Biochemist: The target is a protein-tyrosine phosphatase from Eubacteriaceae.

Target sequence: MKNILFVCTGNTCRSSMAEGIMKDLLKGEDIIIKSAGTDVFFSEPANQKAIDVMSKMGIDIRNHISQILTEELIEEADLILTMTHYHTDSVIRKYAKAIEKTFTLKEYLSLLLEKKGRTQDPDYQLNIDQMNLADPYGQSIGVYRETAKEIKRILEKILKLVL

Starting minibinder: MSEEERRDLERIKELEERIERAFKELLDAYREGSLPFERLILNYRYTRLDFKEWLRLMGGDFEKADEEILERYPELKDIVEEVRR

Structural biologist: Every complex here is a computed model, and every binding outcome is a prediction rather than a measurement.

Biochemist: The first candidate has L42Q and Y46N, in the binder's second helix. Leu42 rests against target Thr88, Asp89 and Ile99, and Tyr46 against His85, Ile128 and Met131. Are these mutations likely to harm binding?

Structural biologist: Yes, likely very harmful. No reliable pose emerges, perhaps because polar amides cover these partly greasy patches poorly.

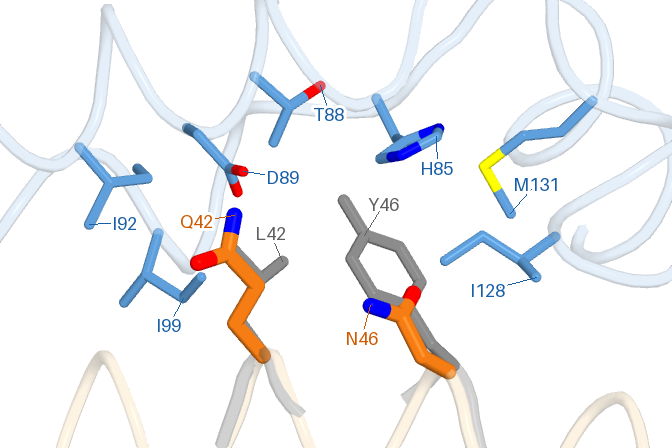
Y46N and L42Q overlaid on the earlier pose near target His85, Ile99 and Ile128, with old side chains gray, new ones orange and target residues blue. In every panel, a dashed line is a polar contact in that particular model; the text goes by what most predictions agree on, which may be fewer bonds.

Biochemist: In the first helix, Arg18 pairs with target Asp129; in the second, Glu38 touches target Ala96 and Ile99. Do R18Y and E38L improve predicted binding, or are they a liability?

Structural biologist: A serious liability, with no dependable complex. Tyrosine cannot keep the salt bridge, but leucine should suit those nonpolar neighbors, so the cause is unclear.

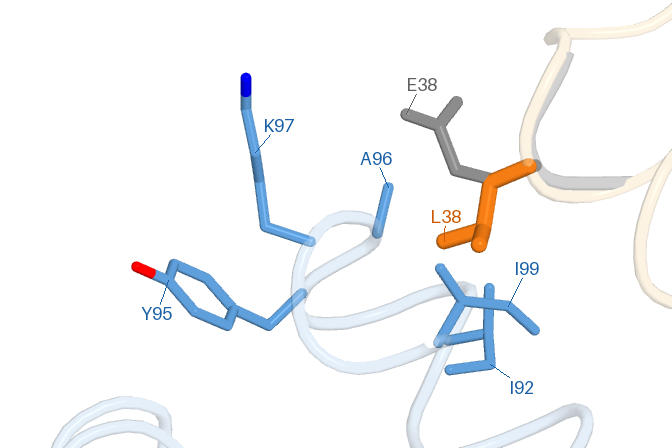
E38L overlaid on the earlier pose near target Ala96 and Ile99.

Biochemist: Take Y46K, F62I and E63G. Tyr46 covers target His85, Ile128 and Met131. In a binder loop, Phe62 touches target Thr119 and Tyr124, and Glu63 hydrogen-bonds to Thr119. Would predicted binding remain the same?

Structural biologist: No, it would increase, making this the running best. Lys46 forms a salt bridge with target Asp89 while lying against Ile128. Ile62 makes a backbone hydrogen bond to target Tyr124 and touches Gln125; Gly63 contributes little contact. Binder Leu42 gains target Ile92, and Leu49 gains Ile128 and Met131, though Arg18 loses its salt bridge. Smaller side chains may let the binder reseat, but no single mutation can take credit.

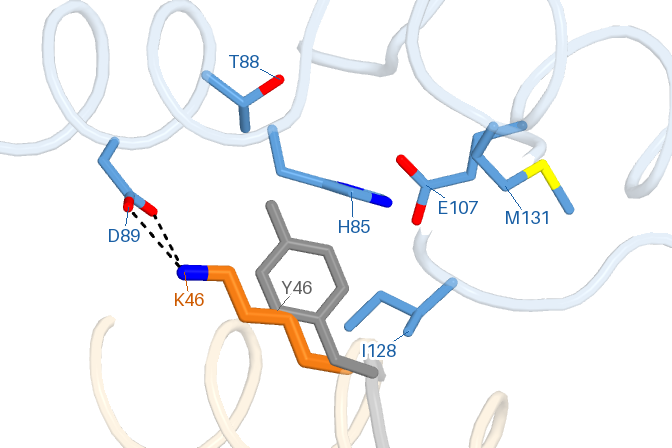
Y46K near target Asp89 and Ile128.

Biochemist: Leu42 now meets target Asp89, Ile92 and Ile99, and Ile62 meets Tyr124 and Gln125. What happens to modeled affinity with L42I and I62W?

Structural biologist: It falls steeply, and the placement is uncertain. Isoleucine's branching may fit the patch poorly, or tryptophan may crowd the loop.

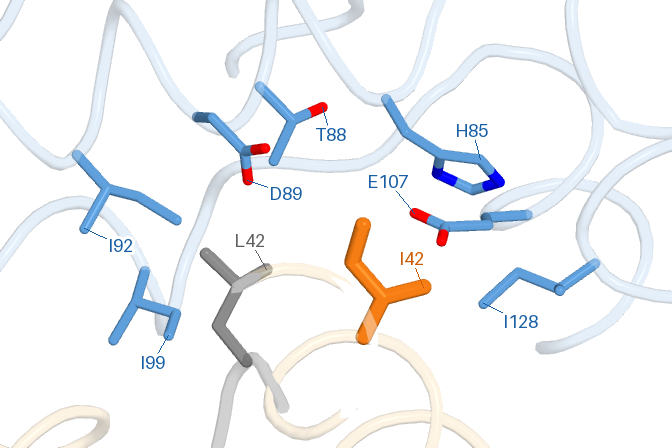
L42I near target Asp89, Ile92 and Ile99.

Biochemist: In the second helix, Arg39 touches target Arg93. Arg45 hydrogen-bonds to the backbone of target Ile99 and Thr102, lies against Phe103 and pairs with Glu107. Are R39A and R45N likely to be harmful?

Structural biologist: Yes, severely; the model finds no convincing pose. Asparagine is short and uncharged, so it probably cannot replace that network.

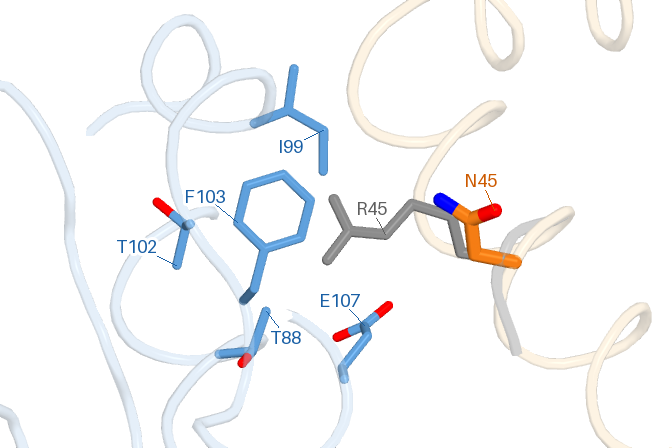
R45N overlaid on the earlier pose near target Ile99, Thr102 and Glu107.

Biochemist: Second-helix Lys52 and loop Ile62 both touch target Tyr124. Do K52V and I62L help or hurt the prediction?

Structural biologist: They hurt badly, leaving no trustworthy pose. Valine may fall short of the tyrosine, and leucine changes the loop's packing shape; either could matter.

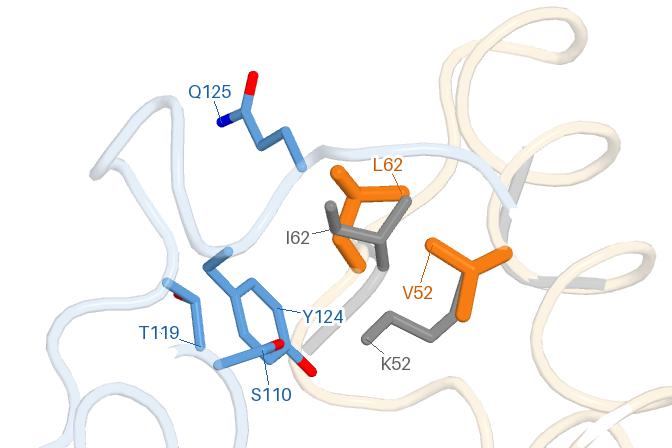
I62L and K52V overlaid on the earlier pose near target Tyr124 and Gln125.

Biochemist: Arg39 touches target Arg93, and Ile62 sits against Tyr124 and Gln125. If R39A and I62T were the only differences from the running best, would predicted binding stay the same?

Structural biologist: No, it would rise, and both mutations carry forward. Ala39 makes no steady contact. Thr62 keeps the backbone bond to target Tyr124 and adds a hydrogen bond to Gln125, while binder Lys52 now bonds to Tyr124's backbone. Threonine's hydroxyl and relief of charge repulsion may both help. Since R39A is tolerated here, R45N probably explains the earlier loss.

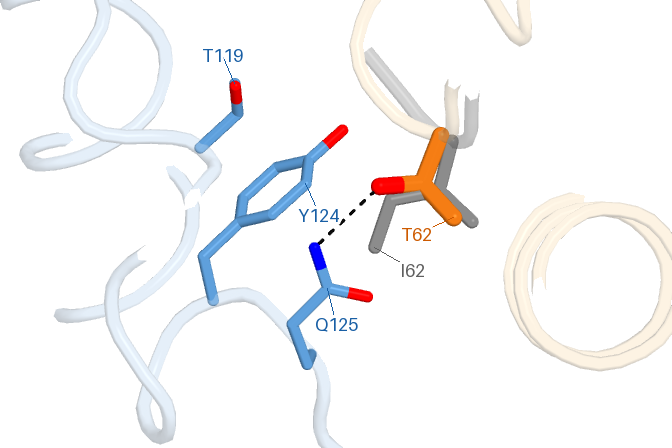
I62T near target Tyr124 and Gln125.

Biochemist: Second-helix Leu49 covers target Ile128 and Met131, Thr62 bonds to Tyr124 and Gln125, and Gly63 grazes Thr119 and Tyr124. What do L49G, T62E and G63E do to expected affinity?

Structural biologist: It drops sharply, without a credible pose. Glycine removes a hydrophobic contact and may loosen the helix, though the loop's new charges could also contribute.

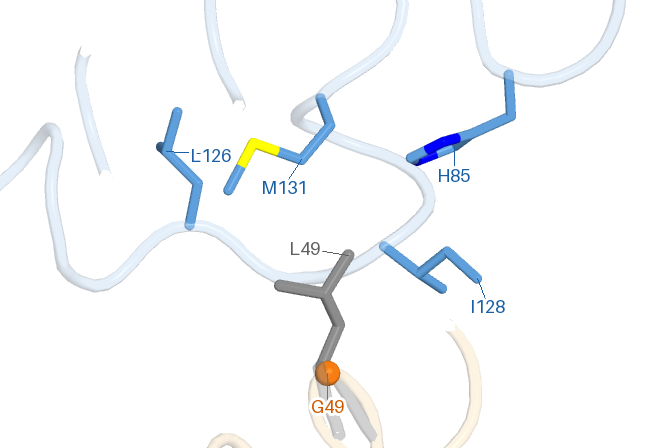
L49G overlaid on the earlier pose near target Ile128 and Met131.

Biochemist: Arg45 holds its network around target Glu107, and Glu53, on the same helix, touches target Asn127. Are R45F and E53V likely to do harm?

Structural biologist: Yes, considerable harm is predicted, and the docking is unreliable. Phenylalanine offers neither charge nor side-chain hydrogen bonds, a plausible cause.

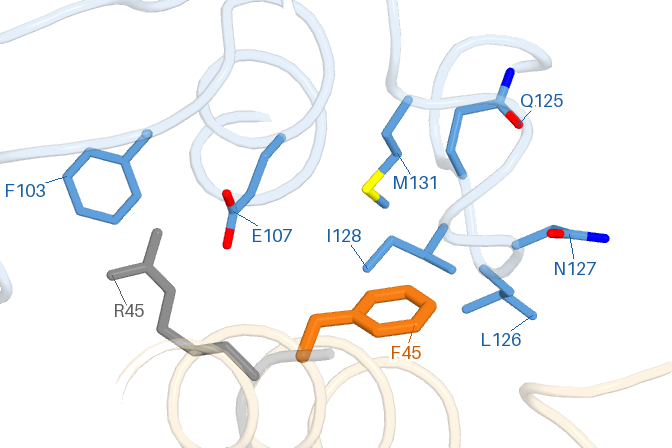
R45F near target Phe103 and Glu107.

Biochemist: Lys46 pairs with target Asp89, Thr62 bonds to Tyr124 and Gln125, and Gly63 skims Thr119. K46Y, T62F and G63E restore the starting residues. Are they a predicted improvement or a liability?

Structural biologist: A major liability. Tyr46 regains target His85 and Met131 and hydrogen-bonds to Asp89, while Phe62 and Glu63 return to Thr119. Binder Arg11 and Arg18 pair with target Asp129. However, Leu49 loses Ile128 and Met131, and the bonds to Tyr124 disappear. Those contacts apparently outweigh the ones gained.

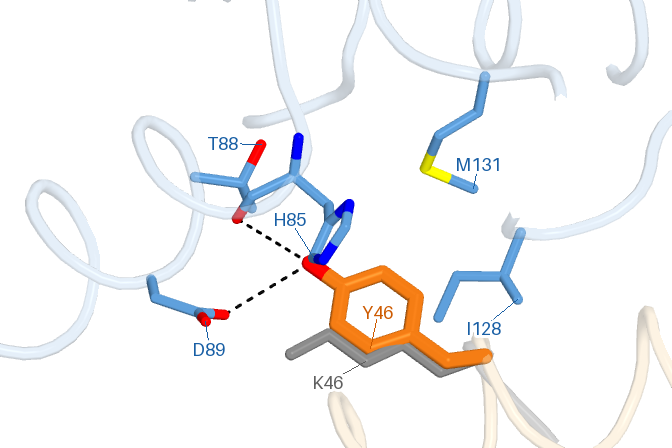
K46Y near target His85, Asp89 and Met131.

Biochemist: On the second helix, Asp50 brushes target Ile128 and Arg56 brushes Gln125. Fourth-helix Glu82 lies near target Glu100. With D50W, R56Q and E82R, would modeled binding be unchanged?

Structural biologist: No, it would decrease greatly, with no clear pose. Removing a like-charge pair ought to help, so the contacts don't explain this.

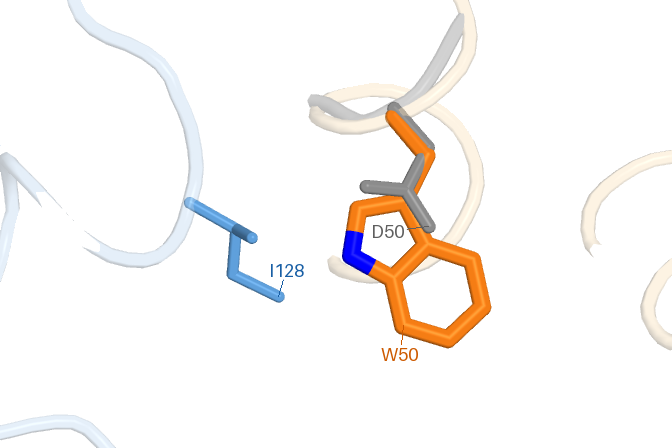
D50W overlaid on the earlier pose near target Ile128.

Biochemist: Arg45 pairs with target Glu107, and Gly63 lies lightly against Thr119 and Tyr124. What happens to predicted affinity with R45E and G63A?

Structural biologist: It plunges, and no firm pose remains. Glutamate would probably repel Glu107 and cannot donate hydrogen bonds to the target's backbone.

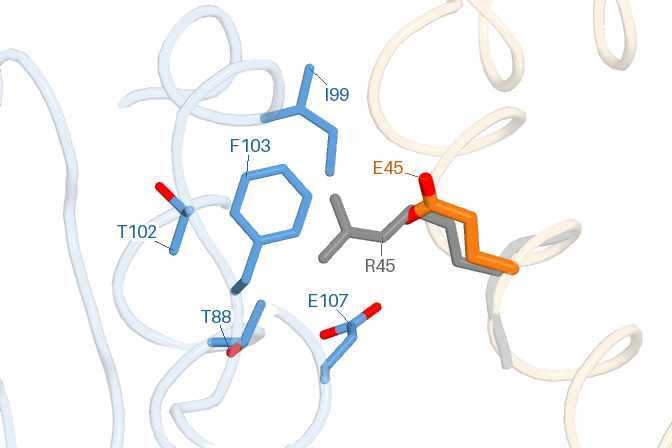
R45E overlaid on the earlier pose near target Thr102 and Glu107.

Biochemist: Leu49 covers target Ile128 and Met131, Arg56 grazes Gln125, and the binder's terminal Arg85 has no steady contact. Are L49Q, R56K and R85A likely to be harmful?

Structural biologist: Yes, likely very damaging; the pose is unresolved. A polar amide against that hydrophobic pair is the main suspect.

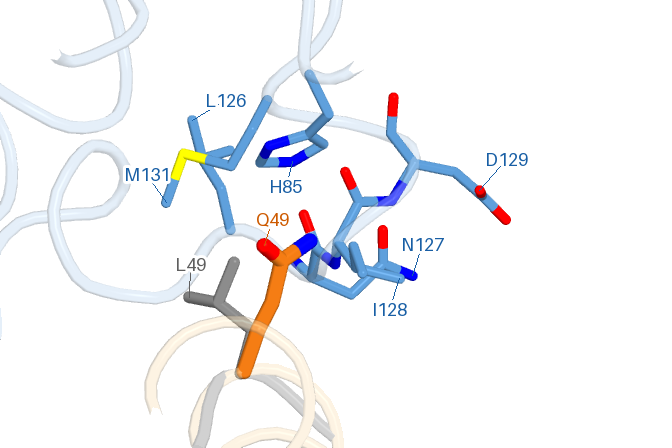
L49Q overlaid on the earlier pose near target Ile128 and Met131.

Biochemist: Second-helix Arg48 forms a salt bridge with target Glu114, Arg56 skims Gln125, and Glu82 neighbors Glu100. Do R48E, R56A and E82D strengthen or weaken predicted binding?

Structural biologist: They weaken it greatly, leaving the placement in doubt. Reversing the charge at 48 plausibly turns attraction into repulsion.

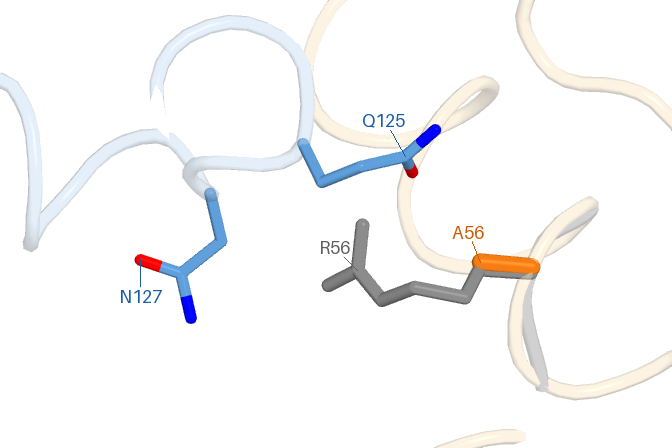
R56A overlaid on the earlier pose near target Gln125 and Asn127.

Biochemist: Consider R45K, L49R and R56D. The old residues meet target Glu107 and nearby backbone, Ile128 and Met131, and, faintly, Gln125, respectively. Would expected binding hold?

Structural biologist: No, it would fall a long way, with no well-defined complex. A charge on the hydrophobic patch may be costly, as may losing arginine's branched tip at 45.

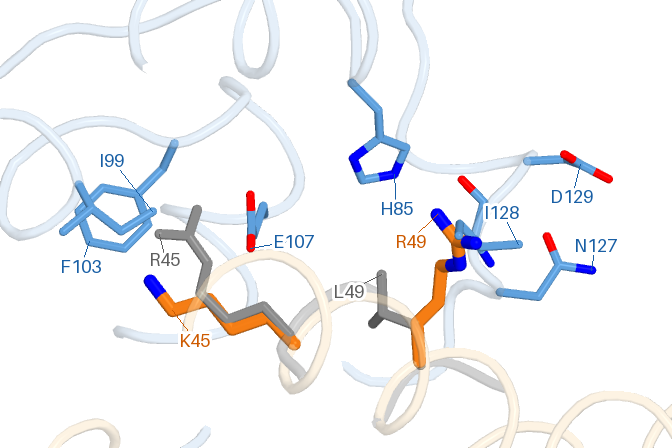
R45K and L49R overlaid on the earlier pose near target Glu107 and Ile128.

Biochemist: Leu42 contacts target Asp89, Ile92 and Ile99, Arg48 pairs with Glu114, and Asp50 grazes Ile128. How does computed affinity respond to L42Y, R48I and D50W?

Structural biologist: It falls heavily, and no pose is convincing. The aromatic rings may crowd the interface, and isoleucine cannot keep the salt bridge.

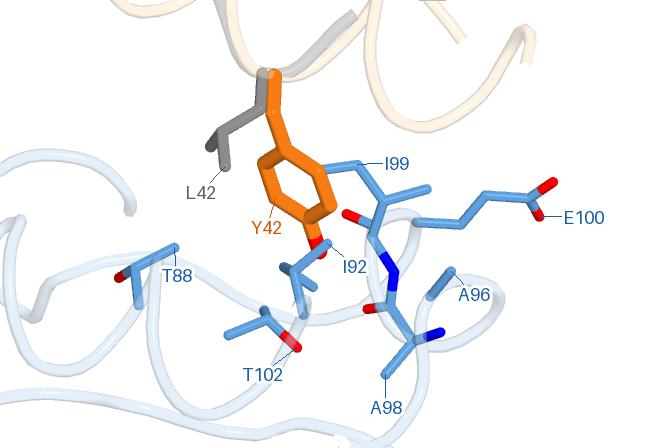
L42Y overlaid on the earlier pose near target Ile92 and Ile99.

Biochemist: Arg45 engages target Ile99, Thr102, Phe103 and Glu107, while Thr62 bonds to Tyr124 and Gln125. Are R45K and T62S likely to harm binding?

Structural biologist: Yes, a large loss is predicted. Lys45 keeps only the Glu107 salt bridge, and Ser62 only the backbone bond to Tyr124. Binder Lys52 takes over target Glu114 from Arg48 and loses its bond to Tyr124's backbone. Preserving a charge and a hydroxyl seems insufficient without the original shapes.

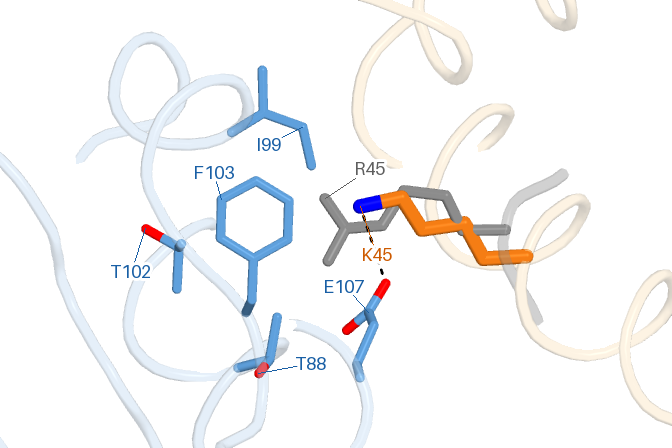
R45K near target Ile99, Phe103 and Glu107.

Biochemist: Which design is best overall?

Structural biologist: The one carrying R39A, Y46K, F62T and E63G. Its interface is confidently modeled, and its predicted binding is far better than the start's.

Final sequence: MSEEERRDLERIKELEERIERAFKELLDAYREGSLPFEALILNYRKTRLDFKEWLRLMGGDTGKADEEILERYPELKDIVEEVRR

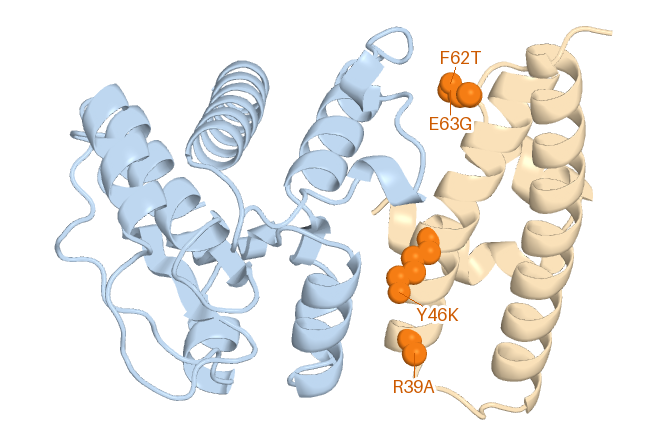
The final complex, with the target pale blue, the binder pale orange and side chains differing from the start as orange spheres.

Biochemist: What does this target want from a binder?

Structural biologist: The predictions favor a helix centered on arginine at 45, reaching target Glu107 and the backbone of Ile99 and Thr102. They favor leucine at 42 against target Ile92 and Ile99, and at 49 against Ile128 and Met131. Lys46 and Arg48 complement target Asp89 and Glu114. Lys52 and a compact loop with Thr62 and Gly63 suit the target's Tyr124–Gln125 edge, while position 39 needs no long side chain.

They disfavor replacing Arg45, even with lysine, altering either leucine, putting an acid opposite target Glu114 or an aromatic ring at 62. Every candidate combines mutations, so these single-position preferences remain inferences.